The target is holo-ACP synthase from Pseudomonas aeruginosa.

Target sequence: MPESIIKGHGLDIVDVDEFATLFSGEKITFLSRYFTEKELSATPNDQRRFSRLAGRFAAKEATLKALMTAWGDGVSFTDVEILNHSTGAPWVRLHRKLDALAKDKGISEFHISISHTEKLAVASSIAISAS

Starting nanobody, numbered sequentially along the chain: QVQLVESGGGSVQPGGSLRLSCVVSGYTISGFRIGWFRQVPGKGLEWVSGIVGSDGTTYYADSVKGRFTISQDNAKNTVYLQMNSLKPEDTAMYYCAAVPEYSRYKFIFQYWGKGTQVTVSS

In silico complex, binder last:
């Protein structure tokens, strides 16, 4: 059995309607402050866009909780990027200070799961050490 | 109805200085955590500096330590970013952002300004 040690766990729940109000009207331009262009282009621009983005938002929060990050650690929400494998399964890419922090804590990967309805998005993130 | 309005951007030569202002309306800055972020087109948003409105505690990215100073003026409900010894790599759109200290979202800023451009070039 490979020796994987859980280094942290995060869970987050997002109200989709509350999340969508952050971007209502002229505030739609604020999406780029939370999501990379890659994340936005990968999300279809249809009626389910905000439930899917809320899912990614929840995954970012869950991952930050799994890292046990604090305010003042210099974190931007685009520093935790939620991407998809060709299979559709989500995975996490970290940037800048977050990438360094995860490496410093001995974390090699995150296992994330995202689920959502029209009303709620939920995500779990488990930080794993390779050895 | 919280609004943040940045100002003070502009063009300067390397080694120059600029002072950015973030005027907040609709809520007192003493109840917010307030940050400055910057973005170069095609790149992700980079955190620059932050201040805790209730006690004035300040934080800086390594890339700006010793050159930038964040401060607050509660009477004007304004946060400032004094930028000294500017370098071409400081060229970006600068945004201020705020989140109430009681917010469940520890790392998300709920309110953003529209930004002010800083350009450092000869």

Every structure and every verdict on binding here comes from computation, not experiment.

## Tyr105 to Phe

Does changing the binder's Tyr105 to Phe leave predicted binding intact?

Yes, essentially untouched. Either ring at this CDR3 position rests against target Phe57, suggesting that the hydroxyl adds little. The starting design remains the best design so far.

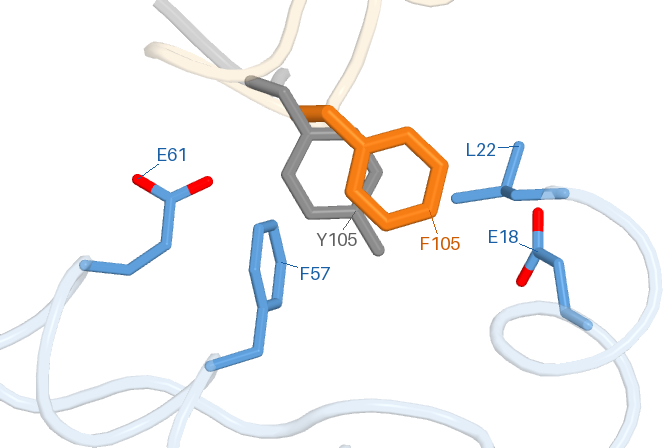
Tyr105 (gray) to Phe (orange), with target Glu18, Leu22, Phe57 and Glu61 in blue. Each close-up shows one of several predicted models, with close polar atoms joined by dashes; the text follows the consensus of the predictions, so the two can differ.

## Arg104 to Trp

How does the Arg104 to Trp mutant stack up against the best design so far?

Far behind on predicted binding. Arg104 in CDR3 only grazes target Ile13, yet the mutant cannot be placed reliably on the target. That faint contact does not explain so large a loss.

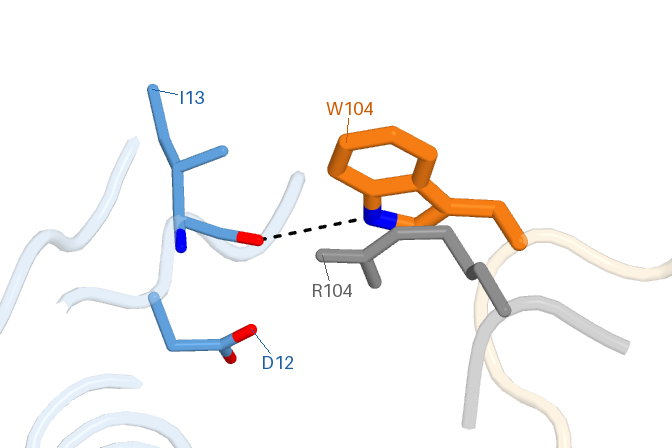
Arg104 to Trp, with target Asp12 and Ile13.

## Arg33 to Tyr

What does changing the binder's Arg33 to Tyr do to predicted affinity?

It decreases. This CDR1 arginine lies against target Trp71, and with tyrosine the binder's position becomes uncertain. A positive charge may suit the electron-rich indole better than another ring does.

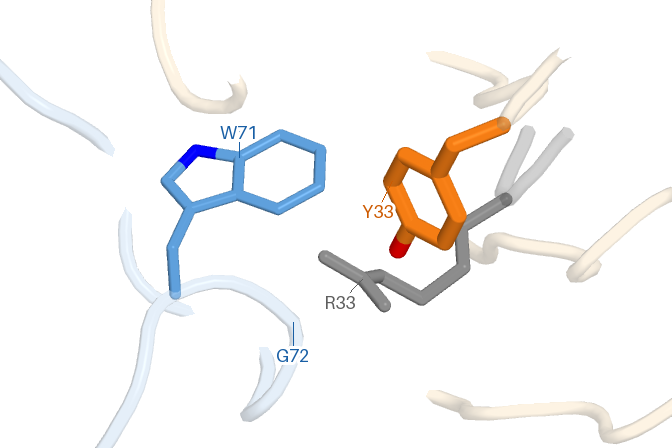
Binder Arg33 to Tyr, with target Trp71 and Gly72.

## Ile34 to Met and Gly50 to Leu

How would you characterise changing the binder's Ile34 to Met and Gly50 to Leu?

Unfavourable: predicted binding suffers. Ile34 in CDR1 and Gly50 in CDR2 both brush target Trp71, and the mutant has no dependable fit. Leucine might crowd that area, but neither substitution is tested alone.

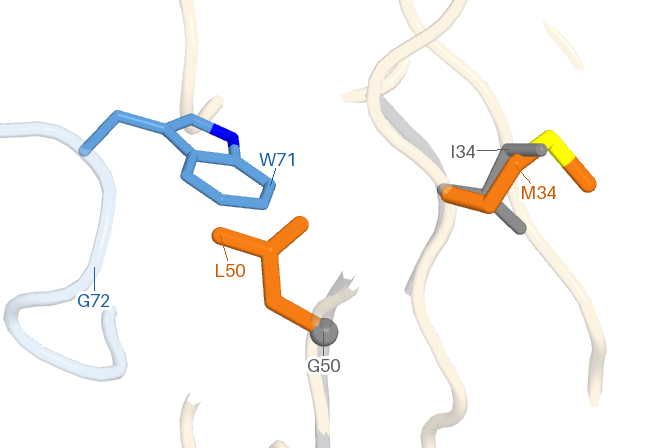
Ile34 to Met and Gly50 to Leu, overlaid on the earlier pose, with target Trp71 and Gly72.

## Phe107 to Gly

Does Phe107 to Gly preserve predicted binding?

No, it impairs it. This CDR3 ring nestles among target Leu64, Thr69, Ala70, Trp71 and Phe77. Glycine probably leaves that largely nonpolar pocket empty and loosens the loop, though the mutant's placement is uncertain.

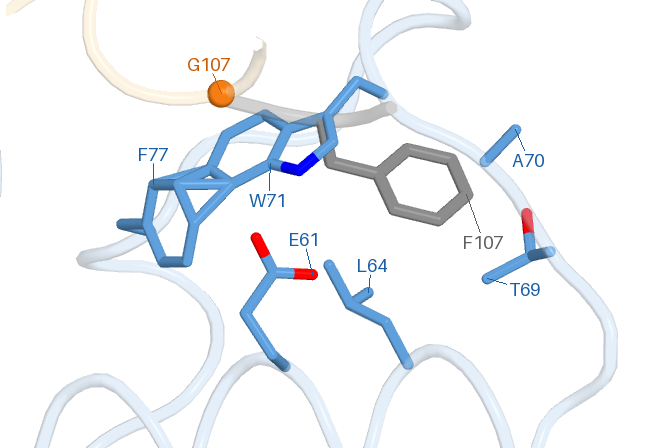
Phe107 to Gly, with target Leu64, Thr69, Ala70, Trp71 and Phe77.

## Tyr105 to Ser and Phe109 to Tyr

Where does a mutant combining Tyr105 to Ser with Phe109 to Tyr stand against the best design so far?

Far behind in modelled binding. In CDR3, Tyr105 meets target Phe57, while Phe109 touches target Trp71 and hydrogen-bonds through its backbone to target Tyr34. The mutant yields no trustworthy arrangement. Losing one ring, making the other more polar, or both could be responsible.

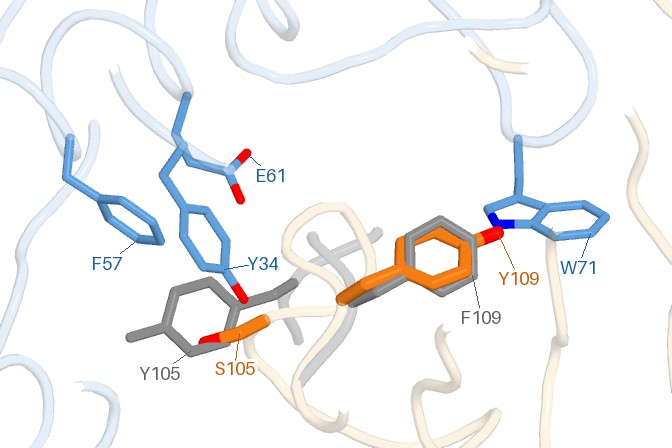
Tyr105 to Ser and Phe109 to Tyr, overlaid on the earlier pose, with target Tyr34, Phe57 and Trp71.

## Tyr59 to Thr and Phe109 to Ile

How do Tyr59 to Thr and Phe109 to Ile together affect computed affinity?

It falls. Tyr59 in CDR2 covers target Trp71 and Gly72, and the binder's Phe109 also leans on Trp71. Smaller, branched side chains may cover that tryptophan less well, but the new contacts are uncertain and the two effects cannot be separated.

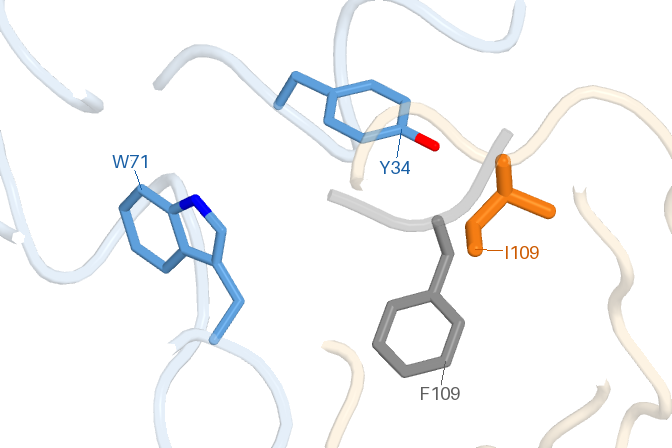
Phe109 to Ile, with target Tyr34 and Trp71.

## Arg33 to Ser

What effect does changing the binder's Arg33 to Ser have?

An unfavourable one: predicted binding weakens. The mutant has no well-defined placement. Serine lacks both the reach and the charge that probably help arginine lie against target Trp71.

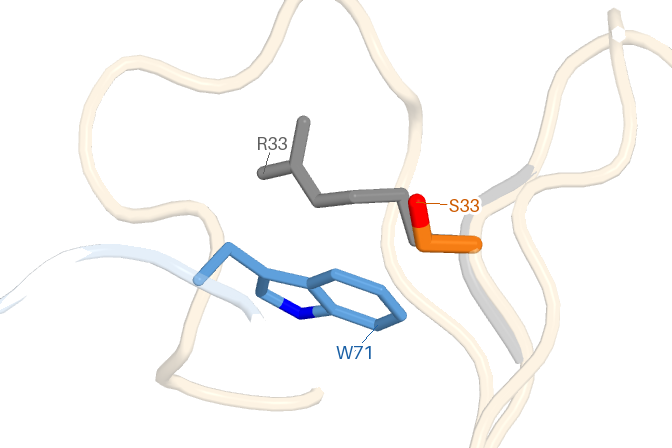
Binder Arg33 to Ser, overlaid on the earlier pose, with target Trp71.

## Arg33 to His

Does predicted binding hold up when the binder's Arg33 changes to His?

No, it drops sharply. No reliable complex emerges. Histidine is short and mostly neutral, so this again fits target Trp71 preferring a long cation, although the contacts do not explain why it fares worse than serine.

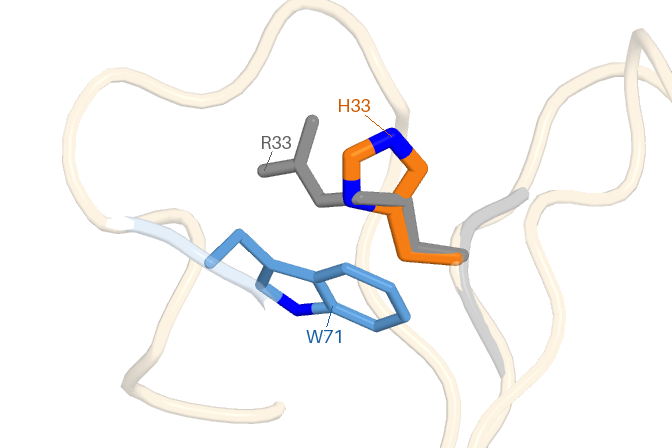
Binder Arg33 to His, overlaid on the earlier pose, with target Trp71.

## Ile108 to Gln

How does the Ile108 to Gln mutant compare with the best design so far?

It trails far behind on predicted binding. Ile108 in CDR3 sits against target Tyr34 and Phe57, whereas glutamine's contacts cannot be assigned with confidence. Burying a polar amide among those rings is probably costly. No substitution up to this point is kept.

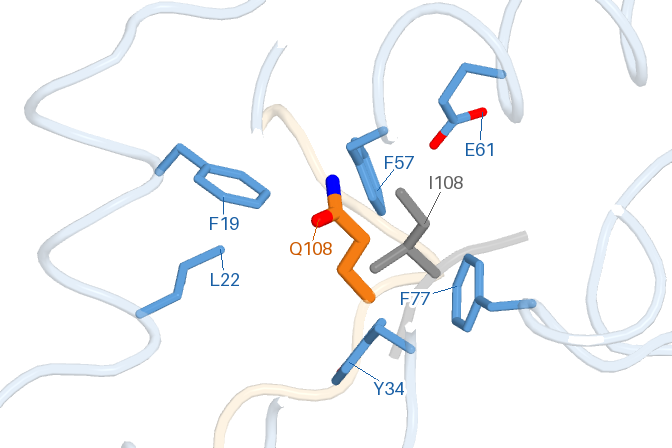
Ile108 to Gln, with target Tyr34, Phe57, Glu61 and Phe77.

## Tyr105 to Arg

What does Tyr105 to Arg do to expected affinity?

It increases. Where tyrosine lies against target Phe57, arginine forms a salt bridge with target Asp12 and a hydrogen bond to the backbone of target Ile13. Its long, charged side chain appears to gain more from these polar partners than either tyrosine or phenylalanine gains from ring packing. This mutant becomes the best design so far.

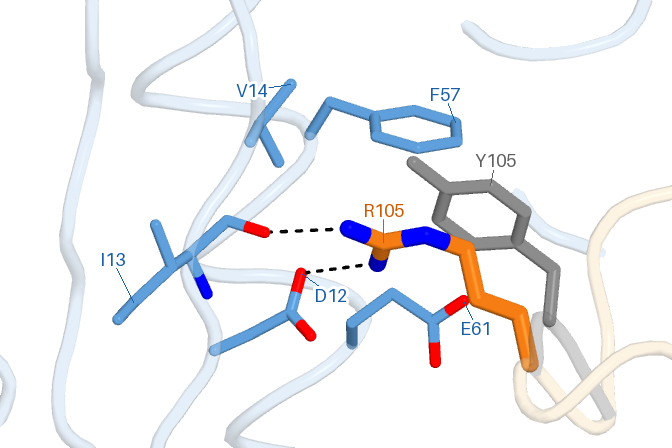
Tyr105 to Arg, with target Asp12, Ile13 and Phe57.

## Phe107 to Leu and Ile108 to Val

How would you describe the joint effect of Phe107 to Leu and Ile108 to Val?

Favourable: modelled binding improves. Leu107 retains contact with target Leu64, Thr69 and Trp71 but gives up Ala70. In the Arg105 design, Ile108 touches target Phe57, Glu61 and Phe77; valine keeps both phenylalanines and trades Glu61 for Tyr34.

Unlike the earlier glycine and glutamine, these replacements preserve nonpolar bulk, and their smaller size may let the loop settle more comfortably. Neither can be credited alone, and both are carried forward.

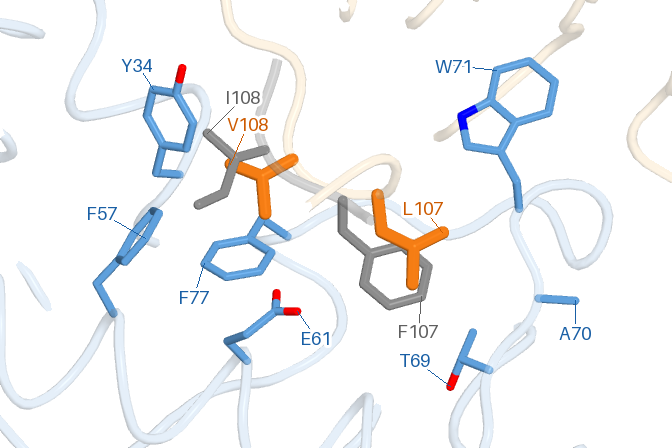
Phe107 to Leu and Ile108 to Val, with target Tyr34, Phe57, Thr69, Trp71 and Phe77.

## Ile51 to Leu and Tyr59 to Arg

Do Ile51 to Leu and Tyr59 to Arg, both in CDR2, leave predicted binding intact?

No, they impair it severely. Ile51 skims target Trp71, while leucine makes no lasting contact. Arg59 gains a salt bridge with target Asp73 but loses tyrosine's packing against Trp71 and Gly72.

Elsewhere, the binder's Val52 leaves Trp71, and backbone hydrogen bonds vanish between binder Lys106 and target Trp71 and between binder Gly44 and target Arg96. The salt bridge apparently cannot repay the disruption around Trp71, and the pair is dropped.

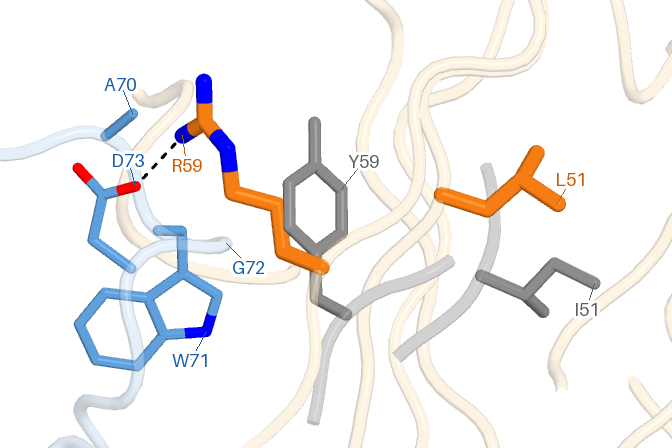
Ile51 to Leu and Tyr59 to Arg, with target Trp71, Gly72 and Asp73.

## Tyr102 to Ser

How does the Tyr102 to Ser mutant stack up against the best design so far?

Ahead of it on predicted binding. Neither residue at this CDR3 position touches the target consistently, and the backbone hydrogen bond from binder Gly44 to target Arg96 is lost, so the contacts do not explain the gain. Ser102 is kept.

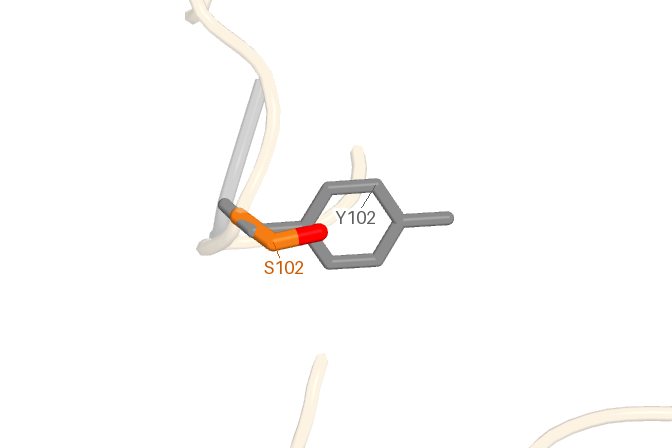
Tyr102 to Ser, with no target residue near enough to draw.

## Arg33 to Lys and Arg105 to Tyr

What happens to computed affinity on changing the binder's Arg33 to Lys and Arg105 to Tyr?

It decreases greatly. Lys33 still rests on target Trp71. Tyr105 lies against target Val14, Glu18 and Phe57, giving up the salt bridge to Asp12 and the hydrogen bond to Ile13. Binder Phe37 also loses touch with target Ser76, and binder Leu107 with target Thr69.

Reversing the earlier gain at position 105 probably contributes, but lysine's share is unknown. Neither substitution is kept.

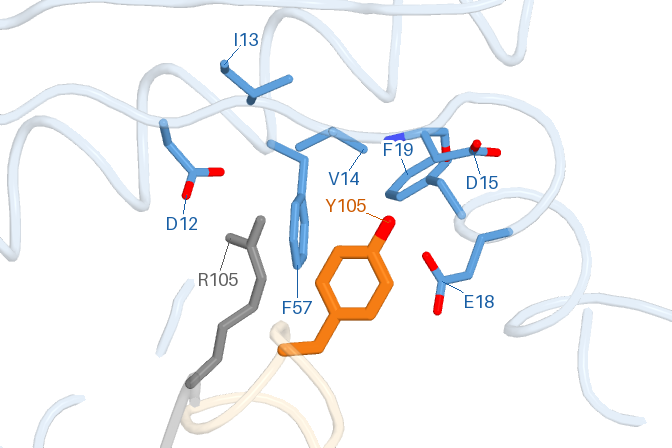
Arg105 to Tyr, with target Asp12, Ile13, Val14, Glu18 and Phe57.

## The best design overall

The best design carries Tyr102 to Ser, Tyr105 to Arg, Phe107 to Leu and Ile108 to Val. Its predicted binding is far better than the starting nanobody's, and its interface is modelled with confidence.

Final sequence: QVQLVESGGGSVQPGGSLRLSCVVSGYTISGFRIGWFRQVPGKGLEWVSGIVGSDGTTYYADSVKGRFTISQDNAKNTVYLQMNSLKPEDTAMYYCAAVPESSRRKLVFQYWGKGTQVTVSS

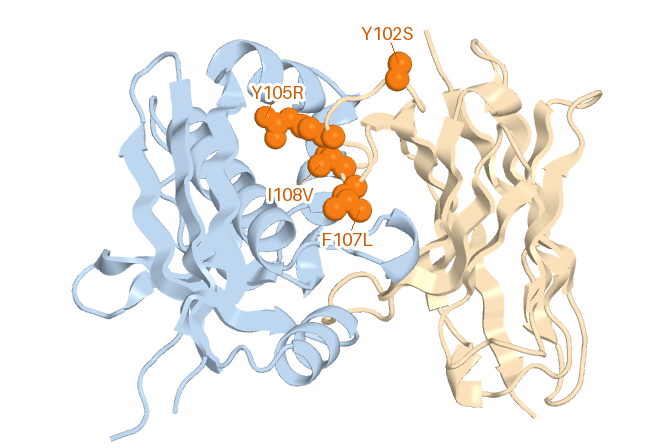
The final complex, with the target pale blue, the binder pale orange and the substituted side chains as orange spheres.

## What this target wants

The predictions favour a binder that surrounds target Trp71, here with Arg33, Val52, Tyr59, Leu107 and Phe109. In CDR3, they favour arginine at 105 to reach target Asp12 and Ile13, and medium-sized nonpolar residues at 107 and 108 to meet target Leu64, Phe57 and Phe77. Ser102 and Arg104 are also preferred, for reasons the contacts do not reveal.

The framework contributes too, although no substitution tests it. Binder Leu45 and Trp112 lie against the target's Arg33, and Trp112 hydrogen-bonds to target Tyr34.

The predictions argue against replacing the binder's Arg33 with a neutral residue, removing the side chain at 107, making 108 polar, or giving up coverage of target Trp71, even in exchange for a salt bridge.